# Designing a nanobody against a Haloarchaeobius OB-fold protein

The target is a Zn-ribbon domain-containing OB-fold protein from Haloarchaeobius: MSRASAHPGYDDFLDAIDADAGYYLHCQSGHGVVPPARRCPVCGDVELEKRQLPETGVLEDVTTIHVAPTAFEGAAPYHVGLARFGSVTVTGRVRGLDDAETATGTDVVPSAEPAASGDARLLVLRPTE

The starting nanobody, numbered sequentially, is: QVQLQESGGGLEQPGGSLRLSCATSGVSVSKLTVGWYRQAPGKQRELVATFRPRRRSYYADFVEGRFTISRDNAKNTVYLQMNGLRPEDTAVYYCHALLYSLRDYSRDRYWGQGTQVTVSS

Structure prediction before any mutation:
Amino acid sequence: MSRASAHPGYDDFLDAIDADAGYYLHCQSGHGVVPPARRCPVCGDVELEKRQLPETGVLEDVTTIHVAPTAFEGAAPYHVGLARFGSVTVTGRVRGLDDAETATGTDVVPSAEPAASGDARLLVLRPTE
Amino acid sequence: QVQLQESGGGLEQPGGSLRLSCATSGVSVSKLTVGWYRQAPGKQRELVATFRPRRRSYYADFVEGRFTISRDNAKNTVYLQMNGLRPEDTAVYYCHALLYSLRDYSRDRYWGQGTQVTVSS
């Protein structure tokens, strides 16, 4: 999304991650929004403010995808994780772990990385190590 | 005005080494997110490595531990040390920089002109 400053788009979010300046959006009622959206999914507020994402999160859940959607064809199997970064929960691809399904509790950092092929990027959760 | 100048490419034998340099001007390199891409004839440009000052730098899977990215702030330069070179590493290597500001949410991207790396067999 190339227009509104209050709706920065997913590419801007990934660029910020790349620049070690990751953020989430915060509505006037105090709800955190990640990934970026045009309005808060809890209260509908459109006045959203960038807040700095904590540098590390804790991996809370990991799921293995054995049959990929068409956009990720050829990338399966791969892991998707849910990590807590302070007050917000971030979903991303899990990479850099030998046994990702037993990695709950691992400290992770966000990383903007290429998908299996093409120019598309996705959010990856990697161990801090 | 931000400019990137690559150097250090050339012809090398398999198993050999090269060090690529990306000299930056117009801004302190410490304010940039700098990485290396490569493009072989007939293929898409692909990310090789991204320097990360406060955590482990990113490397593509095909690097397999052979390359190391580093930054020298005093020389305003980012390097890619390439060891264990293979014929499939043959490509034009491009330096890429992102200038991102949390203050005004601006972002600017810069590319160098590229440096050729050729690994013969």
């Amino acid at each position: 999304m190339s227009r509104a400053s209050a709706h920065p788009g997913y590419d801007d979010f990934l660029d910020a991650i790349d620049a070690d300046a990751g953020y989430y959006l915060h509505c006037q009622s105090g709800h955190g929004v990640v990934p970026p959206a045009r309005r808060c999914p809890v209260c509908g507020d459109v006045e959203l403010e960038k807040r700095q994402l904590p540098e590390t999160g804790v991996l809370e859940d990991v799921t293995t995808i054995h049959v990929a959607p068409t956009a990720f064809e050829g990338a399966a199997p791969y892991h998707v994780g849910l990590a807590r970064f302070g007050s917000v929960t971030v979903t991303g691809r899990v990479r850099g772990l030998d046994d990702a399904e037993t990695a709950t509790g691992t400290d992770v950092v966000p990383s903007a990385e290429p998908a299996a092929s093409g120019d598309a990027r996705l959010l990856v959760l990697r161990p801090t190590e | 005005q931000v400019q990137l100048q690559e150097s250090g490419g050339g012809l090398e034998q398999p198993g050999g080494s090269l060090r690529l340099s990306c000299a930056t001007s117009g801004v302190s390199v410490s304010k940039l997110t700098v990485g290396w891409y490569r493009q072989a004839p007939g293929k898409q440009r692909e990310l090789v490595a991204t320097f990360r000052p406060r955590r482990r730098s990113y490397y593509a899977d095909f690097v397999e531990g052979r390359f190391t990215i580093s930054r020298d702030n005093a020389k305003n330069t980012v390097y890619l040390q390439m060891n264990g070179l293979r014929p499939e590493d043959t490509a034009v290597y491009y330096c890429h920089a992102l200038l991102y500001s949390l203050r005004d949410y601006s972002r600017d991207r810069y590319w160098g002109q590229g440096t050729q790396v050729t690994v013969s067999s």

All structures and outcomes here come from comparing computer predictions of the complex, not from measurements.

## The CDR loops and the target's acidic helix

Problem: Binder Y100 in CDR3 lies against target A16, A19 and A21 and hydrogen-bonds to D12 and K50. Binder R107 forms salt bridges with target D12 and D15. What do Y100A and R107K do?

Solution: A far weaker binder is expected, with no reliable placement on the target. Losing the ring is a likelier cause than swapping one positive residue for another. The starting design remains the incumbent, the best so far.

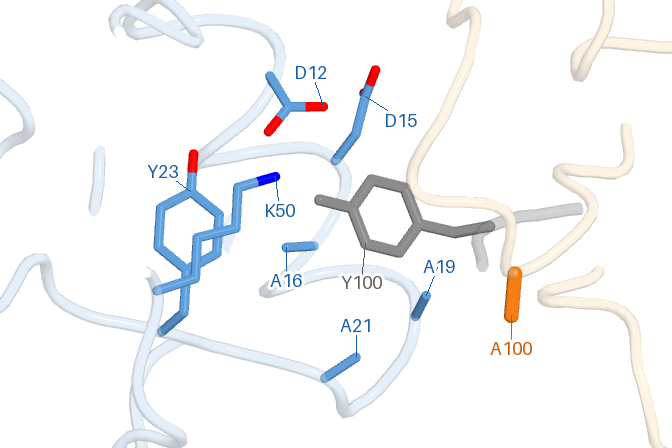
Y100A on the earlier pose near target D12, A16 and K50, with the old side chain gray, the new orange and target residues blue. Dashes in these pictures mark polar contacts in a single prediction; the text follows the consensus of the predictions, so the two can differ.

Problem: Binder T33 in CDR1 rests on target D18 and A19, while R56 in CDR2 hydrogen-bonds to the target's E129 backbone. How do T33V and R56P fare?

Solution: The pair is expected to give a far stronger binder and becomes the incumbent. Valine keeps threonine's partners, proline grazes target V109 and R126, and binder R52 and P53 gain contacts. Valine may suit the nonpolar alanine and proline may stiffen CDR2, but their effects cannot be separated.

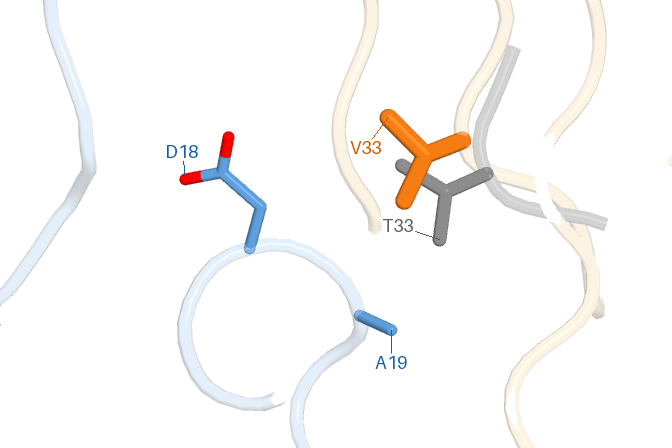
T33V beside target D18 and A19.

Problem: Binder R52 in CDR2 pairs with target D18 and hydrogen-bonds to the A112 backbone. Binder Y100 still bonds to target D12. What follows from R52K and Y100W?

Solution: Predicted binding weakens, so neither is kept. Lysine preserves arginine's contacts, while tryptophan reaches target Y23 but loses the D12 bond. That loss, or the extra bulk, may be responsible.

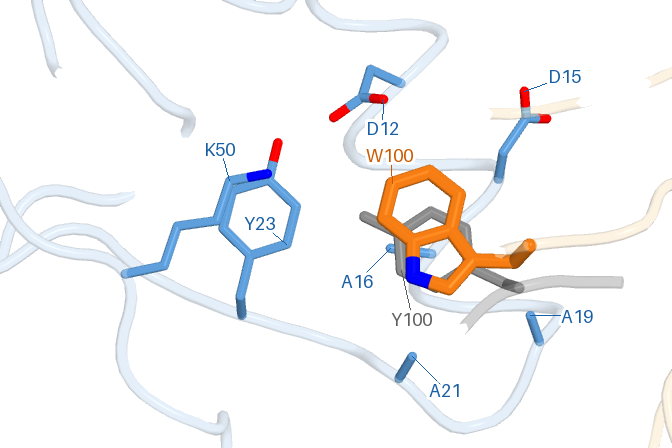
Y100W near target D12, A19 and Y23.

Problem: Binder R52, Y100 and R109 engage target D18, D12 and D15, respectively. What about R52L, Y100I and R109K?

Solution: This variant is expected to be a much weaker binder and is dropped. It has no dependable pose, perhaps because leucine and isoleucine cannot hydrogen-bond to aspartates through their side chains.

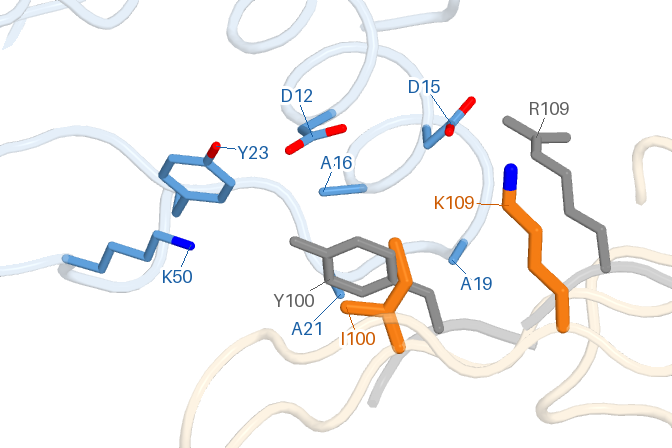
Y100I and R109K with target D12, D15 and A19.

Problem: Binder R52 pairs with target D18, binder L102 touches target A21, and binder R107 bridges target D12 and D15. How do R52Y, L102P and R107G compare?

Solution: The prediction is a weaker binder, and the incumbent stays. Proline's backbone bonds to target K50, but tyrosine merely rests on D18 and glycine hardly reaches D15. Lost salt bridges may explain the decline.

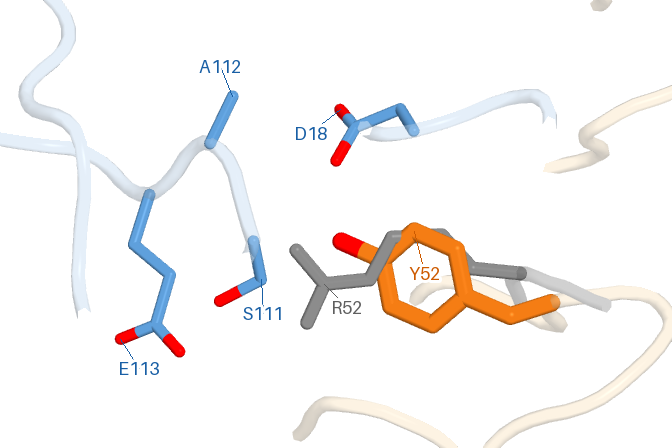
R52Y near target D18 and A112.

Problem: Binder L98 in CDR3 sits against target D15. What if L98K accompanies R52Y, which replaces the partner of target D18?

Solution: Expected binding falls sharply, and both are discarded. No trustworthy pose emerges to show why, though evidently adding a positive charge near an aspartate guarantees nothing.

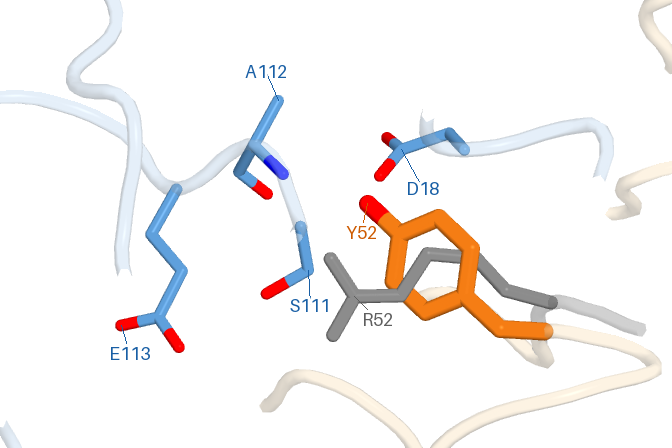
R52Y overlaid on the earlier pose beside target D18 and A112.

Problem: Binder R54 forms salt bridges with target D20 and E55, while binder R52 and L98 meet target D18 and D15. What do R52W, R54H and L98F bring?

Solution: They are expected to make a far weaker binder, without a settled pose, and are not kept. Removing two positive charges opposite an acidic surface is a plausible cause.

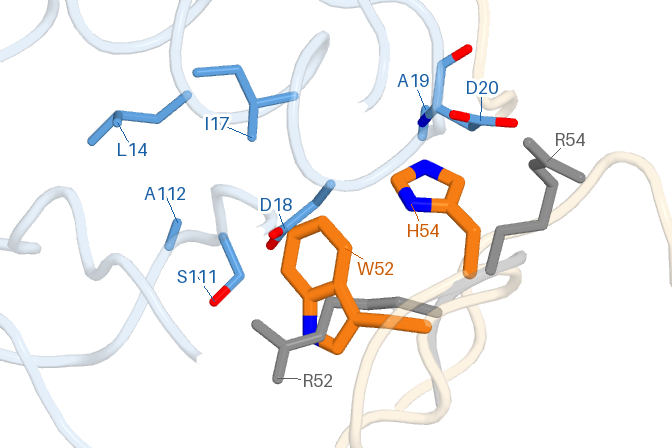
R52W and R54H on the earlier pose near target D18 and D20.

Problem: Binder D108 has no stable partner, whereas L102 meets target A21 and binder R107 meets target D12 and D15. What happens with L102P, R107G and D108S?

Solution: Predicted binding is about the same, leaving the incumbent in place. The pose shifts, and CDR3 gains backbone bonds to target K50 and D12, possibly offsetting the lost salt bridges. This suggests R52Y was the liability when it accompanied L102P and R107G.

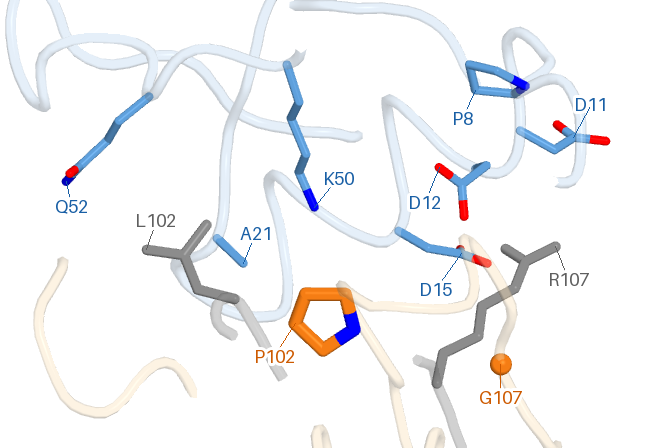
R107G and L102P with target D12, D15, A21 and K50.

Problem: Binder P56 brushes target V109 and R126, and binder Y100 covers the target helix from D12 to A19. Where do P56A and Y100E lead?

Solution: A much weaker binder is expected, with no credible pose, so the incumbent holds. The target's aspartates probably repel glutamate, and alanine may also loosen CDR2.

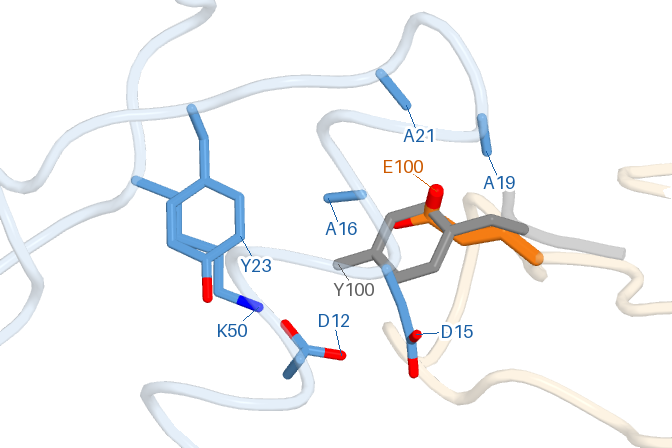
Y100E on the earlier pose near target D12, D15 and A16.

Problem: Binder R55 pairs with target D20 and bonds to the I17 and P110 backbones. Binder R107 pairs with target D12 and D15. How do R55Y and R107L fare?

Solution: The variant is predicted to bind far more weakly and is set aside. Its placement is uncertain, but losing positive charge from both loops may be too costly.

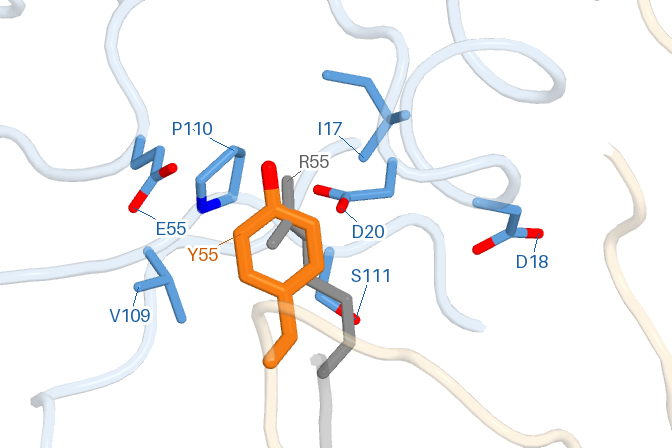
R55Y near target I17, D20 and P110.

## CDR3 from target D12 to K50

Problem: Binder R107 and R109 both form salt bridges with target D15, the former also with D12. What do R107G and R109H change?

Solution: Neither a stronger nor a weaker binder is expected, and the incumbent continues. Histidine hydrogen-bonds to target D15, while glycine only skims D12. These salt bridges appear dispensable here.

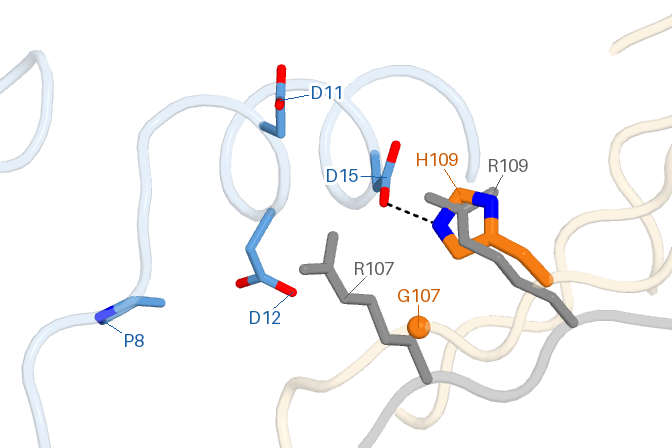
R107G and R109H beside target D12 and D15.

Problem: Binder Y100 bonds to target D12 and lies across D15, A16, A19 and A21. What does Y100G do alone?

Solution: This step is expected to yield a far weaker binder, lacking a reliable pose, and is rejected. The tyrosine seems to anchor CDR3, although glycine's flexibility could add to the damage.

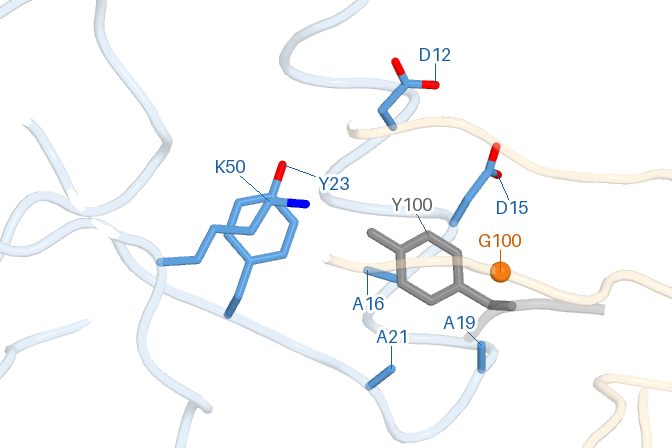
Y100G near target D12, A16, A19 and A21.

Problem: Y100F removes only the hydroxyl from the binder tyrosine that bonds to target D12. What is the effect?

Solution: A weaker binder is predicted, so tyrosine stays. Phenylalanine still covers target D15 and the alanines but loses D12. The decline is smaller than with glycine, suggesting that both ring and hydroxyl contribute.

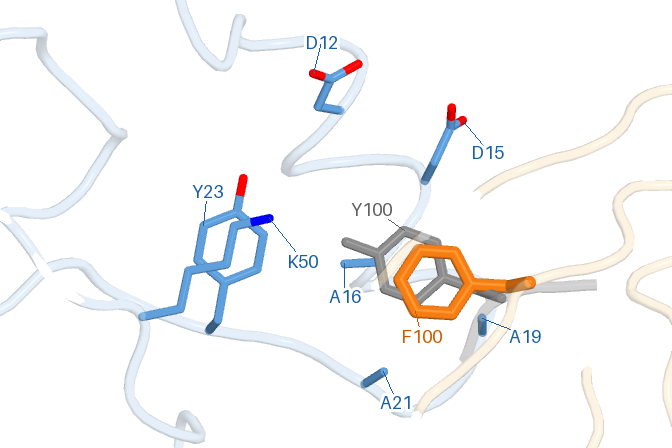
Y100F with target D12, D15 and A19.

Problem: Binder Y105 leans on target K50. How does Y105S fare?

Solution: The mutant is expected to be a stronger binder and becomes the incumbent. Serine scarcely contacts target K50, while binder L102 moves from target A21 onto Y23 and K50. The smaller side chain may give its neighbor room.

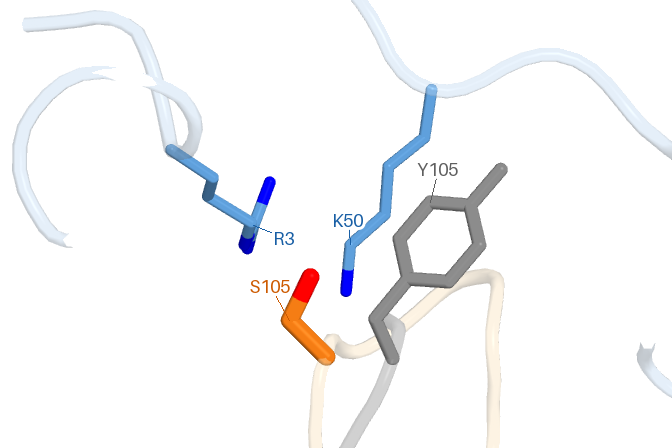
Y105S near target R3 and K50.

## CDR2, CDR3 and the target's strands

Problem: Binder R55 engages target I17, D20, V109 and P110. Binder L102 touches target Y23, K50 and Q52, and binder R107 holds target D11, D12 and D15. What results from R55W, L102F and R107K?

Solution: Expected binding strengthens, and all three are kept. In a shifted pose, tryptophan lies on target T56, V109 and T128, phenylalanine adds A21 and a backbone bond to K50, and lysine pairs with D11 and D15. Binder R52 leaves target D18 to take over D20. Broader aromatic packing may explain the gain, but no mutation can be credited alone.

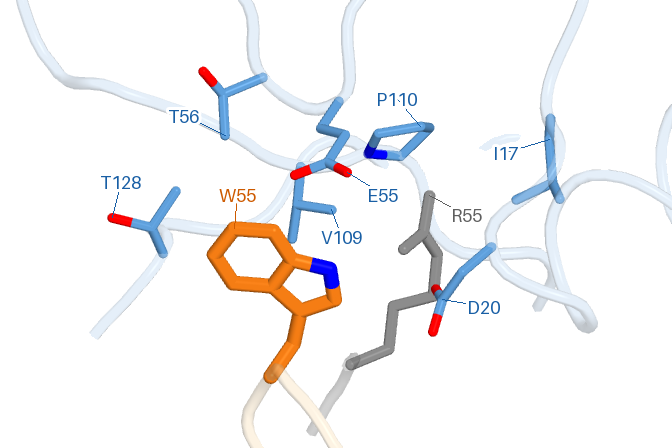
R55W with target D20, T56, V109 and T128.

## The whole interface

The best design carries T33V, R55W, R56P, L102F, Y105S and R107K, and is expected to be a far stronger binder than the start, with a confidently modelled interface.

Its sequence is: QVQLQESGGGLEQPGGSLRLSCATSGVSVSKLVVGWYRQAPGKQRELVATFRPRWPSYYADFVEGRFTISRDNAKNTVYLQMNGLRPEDTAVYYCHALLYSFRDSSKDRYWGQGTQVTVSS

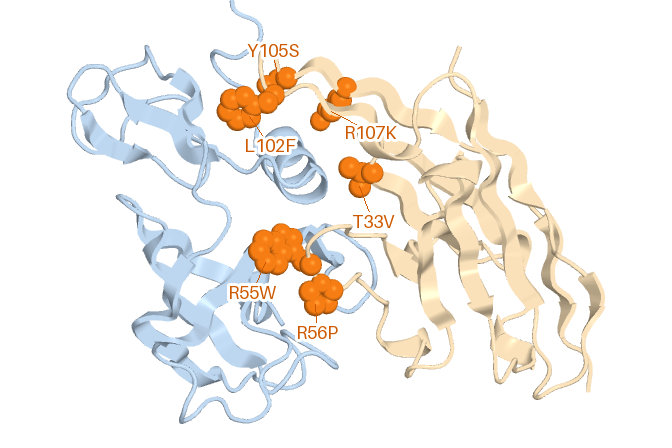
The final complex, with the target pale blue, the binder pale orange and mutated side chains as orange spheres.

The predictions favor tyrosine at binder position 100, covering the target's alanines and bonding to D12. Nearby, they prefer serine to tyrosine at 105. They also favor keeping binder R52 and R54 opposite target D20 and E55, although neither was changed alone. Binder V33, P56, W55 and F102 supply nonpolar packing and are supported only in combinations, while positions 107 and 109 can tolerate losing their charge.

The predictions argue against replacing binder Y100, especially with a nonaromatic residue, and against stripping CDR2 of the arginines that face the target's acidic side chains.